Client: How does this 81-residue minibinder sit on its target, human BTB/POZ domain-containing protein 19 (BTBD19)?

Target: MEPLGLVVHGKAEPFSAALRSLVNNPRYSDVCFVVGQERQEVFAHRCLLACRCNFFQRLLGTEPGPGVPSPVVLSTVPTEAFLAVLEFLYTNSVKLYRHSVLEVLTAAVEYGLEELRELCLQFVVKVLDVDLVCEALQVAVTFGLGQLQERCVAFIEAHSQEALRTRGFLELSAAALLPLLRSDKLCVDEAELVRAARSWARVGAAVLERPVAEVAAPVVKELRLALLAPAELSALEEQNRQEPLIPVEQIVEAWKCHALRRGDEARGAPCRRRRGTLPREHHRFLDLSFK

Starting binder: SKIVFIRIWVWRHSPERIIRYAWEEAREYAEEGYLVWIFIYGGTEEELRRIFEALKELLEKAGLKVRIEIKDGTIWIEARE

The predicted pose of the binder on its target:
Amino acid sequence: MEPLGLVVHGKAEPFSAALRSLVNNPRYSDVCFVVGQERQEVFAHRCLLACRCNFFQRLLGTEPGPGVPSPVVLSTVPTEAFLAVLEFLYTNSVKLYRHSVLEVLTAAVEYGLEELRELCLQFVVKVLDVDLVCEALQVAVTFGLGQLQERCVAFIEAHSQEALRTRGFLELSAAALLPLLRSDKLCVDEAELVRAARSWARVGAAVLERPVAEVAAPVVKELRLALLAPAELSALEEQNRQEPLIPVEQIVEAWKCHALRRGDEARGAPCRRRRGTLPREHHRFLDLSFK
Amino acid sequence: SKIVFIRIWVWRHSPERIIRYAWEEAREYAEEGYLVWIFIYGGTEEELRRIFEALKELLEKAGLKVRIEIKDGTIWIEARE
Repeated sequence: MEPLGLVVHGKAEPFSAALRSLVNNPRYSDVCFVVGQERQEVFAHRCLLACRCNFFQRLLGTEPGPGVPSPVVLSTVPTEAFLAVLEFLYTNSVKLYRHSVLEVLTAAVEYGLEELRELCLQFVVKVLDVDLVCEALQVAVTFGLGQLQERCVAFIEAHSQEALRTRGFLELSAAALLPLLRSDKLCVDEAELVRAARSWARVGAAVLERPVAEVAAPVVKELRLALLAPAELSALEEQNRQEPLIPVEQIVEAWKCHALRRGDEARGAPCRRRRGTLPREHHRFLDLSFK
Repeated sequence: SKIVFIRIWVWRHSPERIIRYAWEEAREYAEEGYLVWIFIYGGTEEELRRIFEALKELLEKAGLKVRIEIKDGTIWIEARE
């Protein structure tokens, strides 16, 4: 008969509290991080980092440095987010805040901390609002976080006009804007959407140091120009001469849709009205051949 | 040993500025004895390929020991003296 042992457990909170006291504590520390643009010093303990995180295991190695430990520079992560990561690694728990959760999520993805990533995702979804959603969408698209991306798109679809007017919308990458423009559920009139895309491209042009048309090139085909009234399309042509945004060929195709009223090339996305928008008189003639 | 981890967002800078910044930071830290890790996130496949090719050429010409990869929409650079 083999001997049987029994696993017994001490109280979790005193254990967690003891480890929490070591977060950013020079006592017993054997690594110093230099964090963020302020170059804030953060003290840490290699054994806790390496055993809890493969990223830190590889970053720090298995050998202590000779003599005085050299700093590890983490130039772009905010100190608050890094401290949250350390608290999680040390205690398996962390307090999350709306103002920092996207940076904590980013760090969790970068460091391969799957459980922390999932906890941050749940928190982001819970605190999502008009002012956070575009930044959250950008993070989701950047790191391929499909569930978060879908939740952000759905939120924007339900709050379309407000979301398109935010600073976060103007700062989206082209890759993050594409899922929005592809959505049939985006509740925004197409003329307003074209204006939002132009505002977005102007901000991107300043940031990326590129012409507006070049910034807009990855996304403009998702604009459904056939939905514009003829007067709106004519105004777009004039604006396009002064500040090119949309290839002339795309505008020509929209005019063809109006001229043919029943053209086969007008089927599908270019003519399909976004759900939740009111039909306009010129829409009634775009699809008469399919009744 | 000394290590620096640098994160760059593609959509927040021109490709020319990204290339210059990553090259300058890699060279400066490597000359101070750091192992340099740079992660460049986001952007289109074409933007990332352009940045990747330019940085690979510049870093190799600078005489640094370089590993550079592109995977899952991310450029990873490891550079050292």

Consultant: All structures and binding outcomes here are computed, not measured. The binder's first strand pairs with the target backbone at Val73 and Ser75. From that strand, Phe5 rests against target Phe55, Leu74 and Glu110, Arg7 forms salt bridges with target Glu103 and Glu110, and Trp9 covers target Thr106, Thr142 and Phe143. In the following loop, Trp11 reaches target Gln138, Thr142 and Ser173.

Client: What does Val4Met/Arg7His/Pro15Lys do?

Consultant: Predicted binding is far weaker, so the parent sequence stays. The binder shifts, with His7 taking over the backbone pairing that Phe5 made. Met4 adds contact with target Pro71, while Lys15 loses proline's contact with target Arg210. Histidine is shorter than arginine and mostly neutral, so the lost salt bridges are a plausible cause, though no change is isolated.

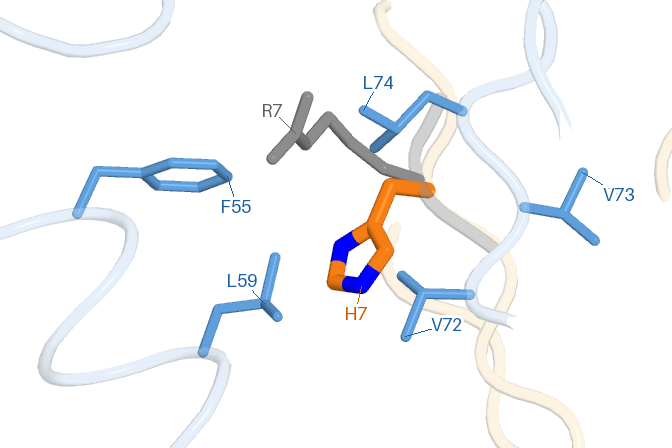
Arg7His near target Val73 and Leu74, with the old binder overlaid on the new pose, the old side chain gray, the new one orange and target residues blue. Here and below, any dashes link polar atoms that lie close in one sampled model; the text goes by what most predictions agree on, which may be fewer bonds.

Client: And Lys2Leu/Phe5Tyr/Arg12Met?

Consultant: This candidate comes out far behind in the prediction and is dropped. Tyr5 keeps the strand pairing, touches target Tyr111 and hydrogen-bonds to target Glu110. Leu2 lies against target Pro64, Pro69 and Ser70, and Met12 stays peripheral. These added contacts don't explain the loss; burying a hydroxyl at position 5 may be costly, but the other changes could be responsible.

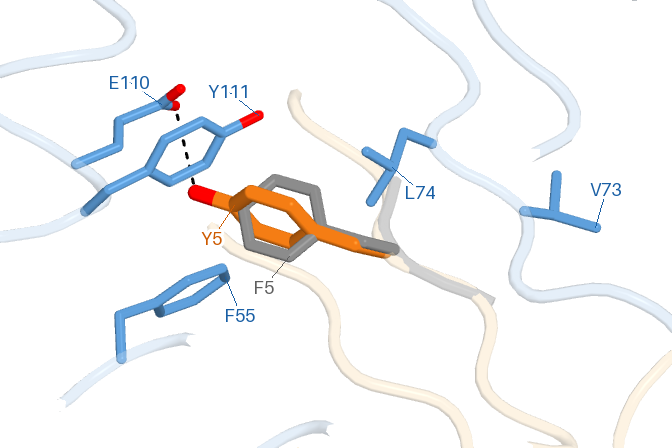
Phe5Tyr among target Phe55, Leu74, Glu110 and Tyr111.

Client: How about Val10Ile/Leu35Glu/Arg50Glu?

Consultant: It is computed to be unfavorable and isn't kept. Binder position 10 still only grazes target Leu208, and position 35 has no stable partner. Replacing Arg50, in the binder's second helix, removes a positive charge near target Arg210, which ought to help. The contacts leave this result unexplained.

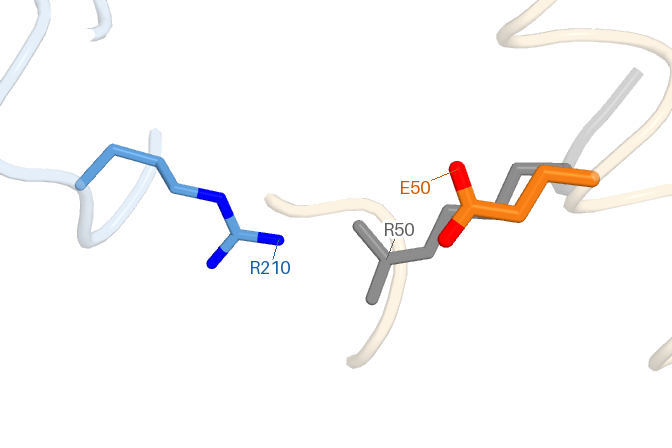
Arg50Glu with target Arg210.

Client: What happens with Val10Ala/Tyr21Arg/Leu35Ile?

Consultant: It comes out slightly ahead in the prediction and becomes the parent sequence. Arg21, in the binder's first helix, brushes target Thr76, where tyrosine had no lasting contact. Ala10 still skims target Leu208, and Ile35 stays off the interface. None clearly accounts for the gain.

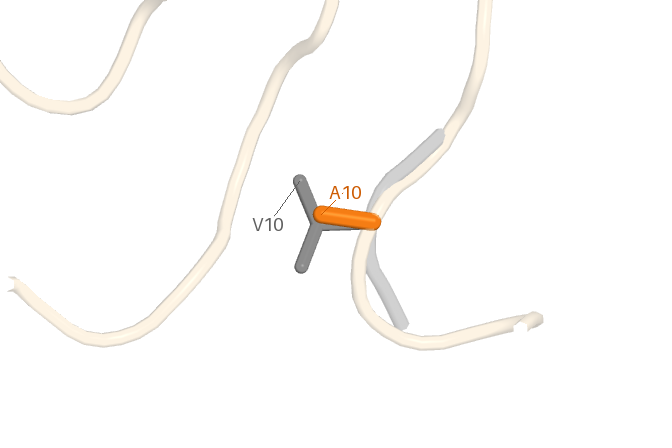
Val10Ala, with no target residue close enough to draw.

Client: And Arg21Phe/Glu25Gln/Ile35Glu?

Consultant: Predicted binding is about the same, so the parent sequence stands. Binder position 21 loses its light touch on target Thr76, and none of the new side chains engages the target steadily, which may explain the tolerance.

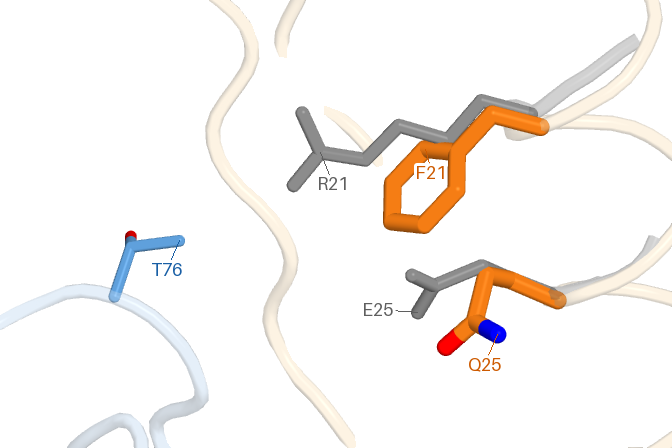
Arg21Phe/Glu25Gln with target Thr76.

Client: What about Arg12Lys/Arg21Tyr/Ile35Tyr?

Consultant: It comes out level in the prediction and isn't adopted. Lys12 preserves the loop's charge and its glancing contact with target Val207 and Leu208, while Tyr35 just reaches target Thr62. Restoring Tyr21 without apparent cost again suggests that arginine there is dispensable.

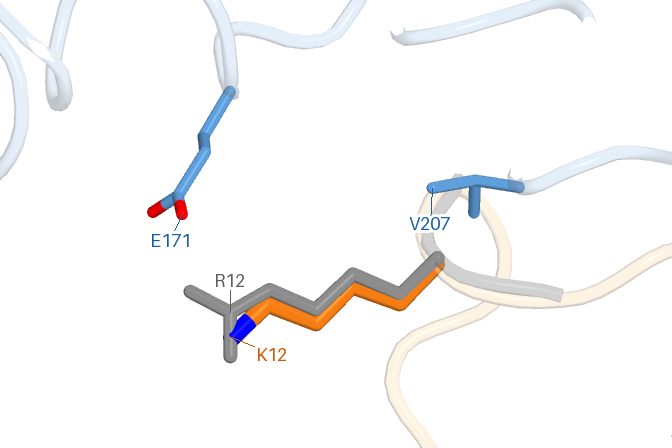
Arg12Lys near target Glu171 and Val207.

Client: How does Glu25Gln/Phe39Arg/Ile68Val fare?

Consultant: It is computed to be roughly neutral, leaving the parent sequence in place. These positions, in the binder's first helix and its second and third strands, make no lasting target contact before or after.

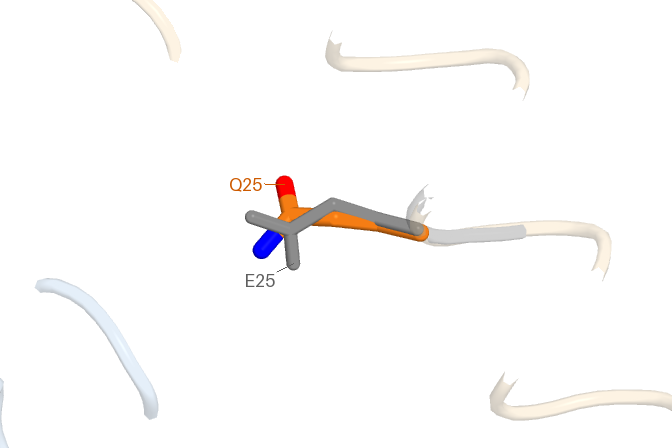
Glu25Gln, with no target residue near enough to show.

Client: And Ile3Phe/Glu25Gln/Phe52Leu?

Consultant: Predicted binding hardly moves, and nothing carries forward. Like isoleucine, Phe3 leans on target Leu59 and pairs with the backbone of target Pro71 and Val73. That position seems to accept either hydrophobic side chain. Binder positions 25 and 52 remain off the interface.

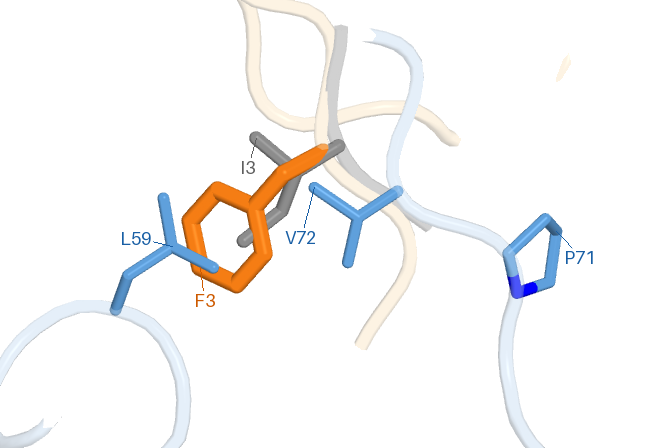
Ile3Phe beside target Leu59, Pro71 and Val72.

Client: What does Lys2Thr do alone?

Consultant: Predicted binding is stronger, and this becomes the parent sequence. Lysine lay against target Pro71; threonine sits against target Ser70 and Val72 and hydrogen-bonds to the Ser70 backbone. Binder Tyr29 also gains contact with target Val73, and binder Tyr34 bonds to the backbone of target Pro71. Threonine's short, branched side chain suits strands and may help this edge settle against the target.

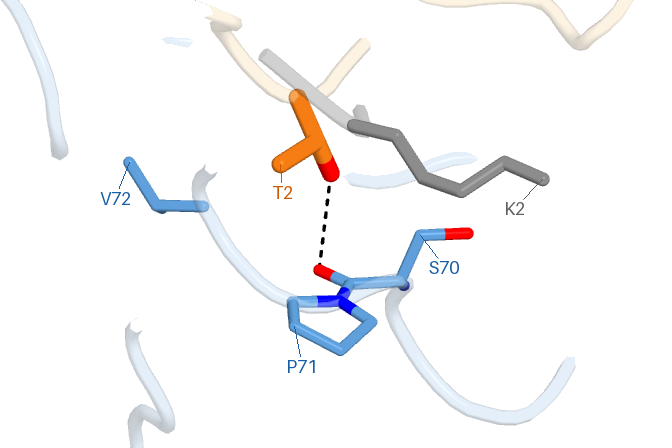
Lys2Thr beside target Ser70, Pro71 and Val72.

Client: And Ile68Val alone?

Consultant: The prediction is essentially unchanged, so Ile68 stays. Neither side chain contacts the target steadily. Hydrogen bonds from binder Thr2 to target Ser70 and from binder Arg7 to target Thr76 disappear, suggesting that threonine's benefit doesn't rest on its Ser70 bond.

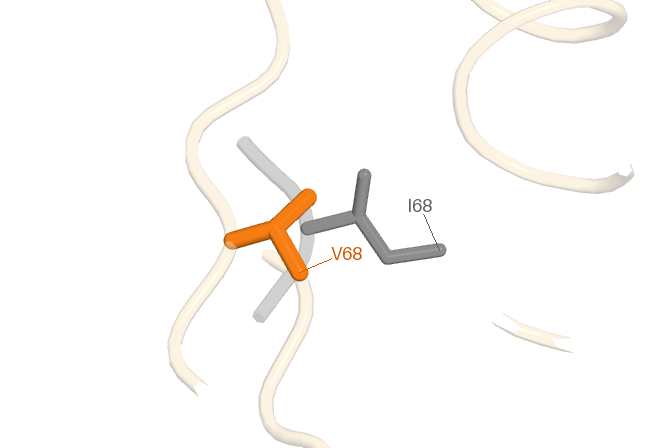
Ile68Val, with no target residue within drawing range.

Client: What about Trp11Tyr/Arg17Tyr?

Consultant: It comes out slightly behind in the prediction and is set aside. The smaller Tyr11 keeps target Gln138 and Ser173 but loses Thr142 and a hydrogen bond to the Glu171 backbone. In the binder's first helix, Tyr17 gives up arginine's salt bridge with target Glu209. Either the reduced coverage or the lost charge pairing could matter.

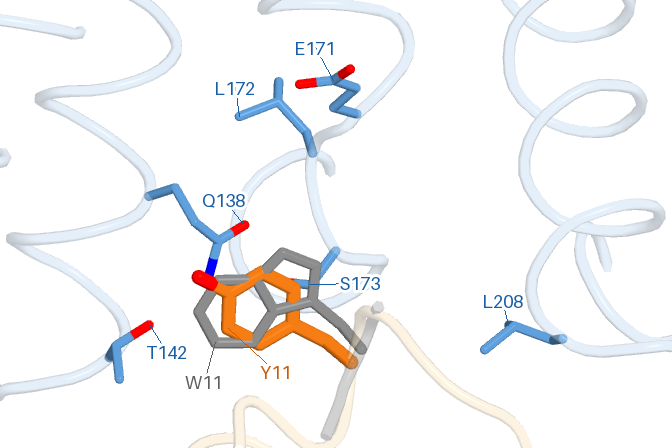
Trp11Tyr among target Gln138, Thr142, Glu171 and Ser173.

Client: How does Arg21Trp/Phe39Arg/Arg50Glu/Phe52Leu do?

Consultant: It is computed to be slightly favorable, and all four changes enter the parent sequence. Unlike phenylalanine, binder Arg39 hydrogen-bonds to the backbone of target Glu110, although it lies near the positive target Arg58. Glu50 removes the like-charge pairing with target Arg210; Trp21 and Leu52 have no steady target partners. The new bond and charge relief may help, but Phe39Arg appeared earlier in a neutral candidate and Arg50Glu in an unfavorable one, so neither earns individual credit.

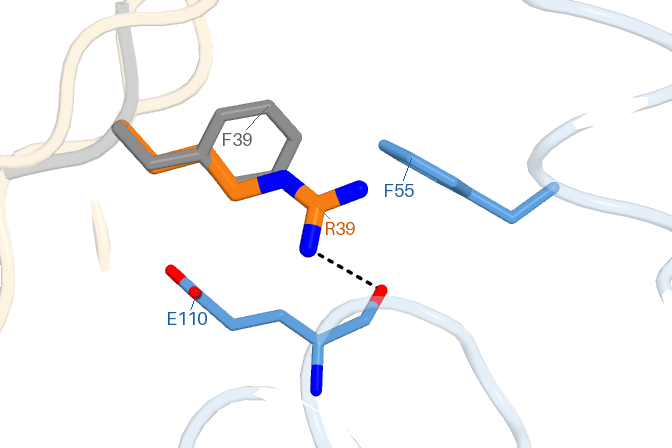
Phe39Arg near target Phe55 and Glu110.

Client: And Ser14Trp?

Consultant: Predicted binding is about equal, so serine stays. Ser14 only skirts target residues 207 to 209, whereas tryptophan lies against Leu208 and Arg210 there. Losses elsewhere, including the salt bridge from binder Arg17 to target Glu209, may offset that packing.

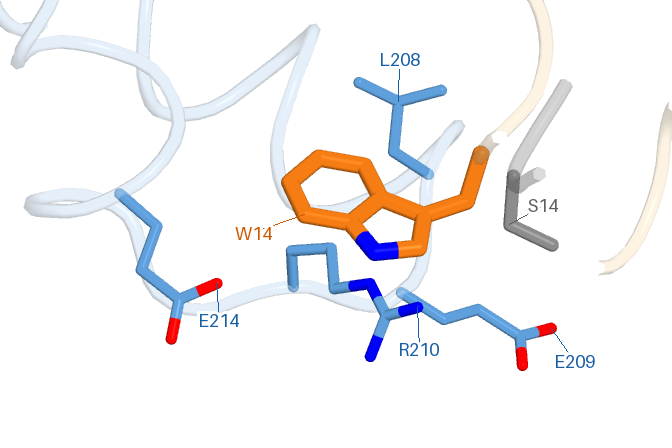
Ser14Trp near target Leu208, Glu209 and Arg210.

Client: What does Phe5Asp do?

Consultant: Predicted binding is weaker, and Phe5 is retained. Asp5 keeps the backbone pairing and touches target Leu74, but loses the ring's contacts with target Phe55 and Glu110. A short, negative side chain probably leaves this hydrophobic patch underfilled and is poorly suited to the nearby glutamate.

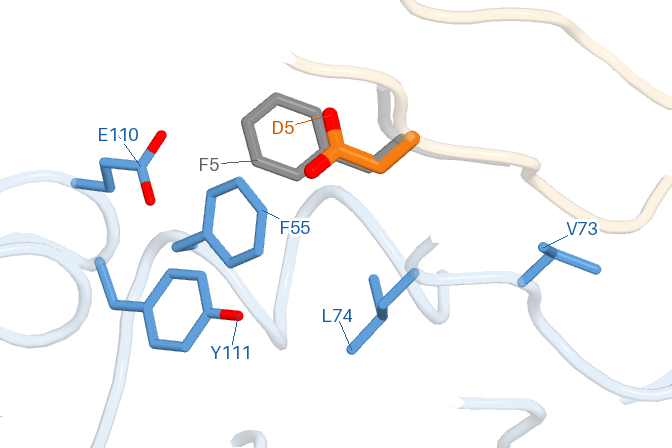
Phe5Asp among target Phe55, Leu74 and Glu110.

Client: Which design is best overall?

Consultant: The current parent sequence, which comes out far ahead of the start in the prediction and has a confidently modelled interface. It carries Lys2Thr/Val10Ala/Tyr21Trp/Leu35Ile/Phe39Arg/Arg50Glu/Phe52Leu.

Final binder: STIVFIRIWAWRHSPERIIRWAWEEAREYAEEGYIVWIRIYGGTEEELREILEALKELLEKAGLKVRIEIKDGTIWIEARE

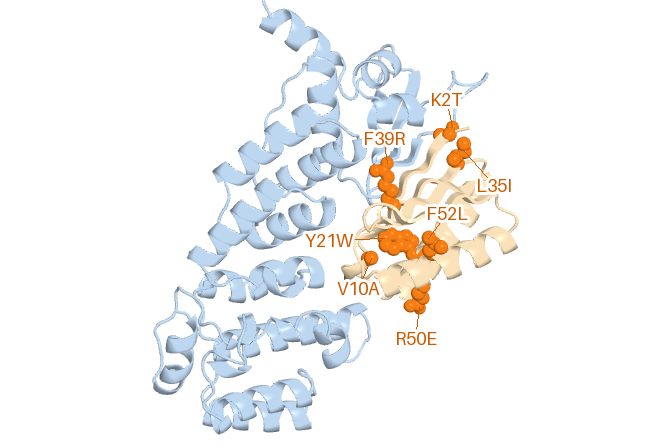
The final complex, with the target pale blue, the binder pale orange and side chains that differ from the start as orange spheres.

Client: So what does this target want from a binder?

Consultant: The predictions favor a strand paired with target Val73 and Ser75. It carries threonine at position 2, the only gain traced to a single change, a hydrophobic residue at 3, phenylalanine at 5 and arginine at 7, facing target Glu103 and Glu110. Binder Trp9, Trp37 and Tyr41 supply aromatic packing, though no candidate varies them. Trp11 and Arg17 appear worth keeping, while binder positions 21, 25 and 68 look tolerant.

The predictions argue against aspartate at binder position 5. Tyrosine there and histidine at 7 also call for caution, although each appears only alongside other changes. Extra bulk, as at position 14, can add contacts without strengthening predicted binding.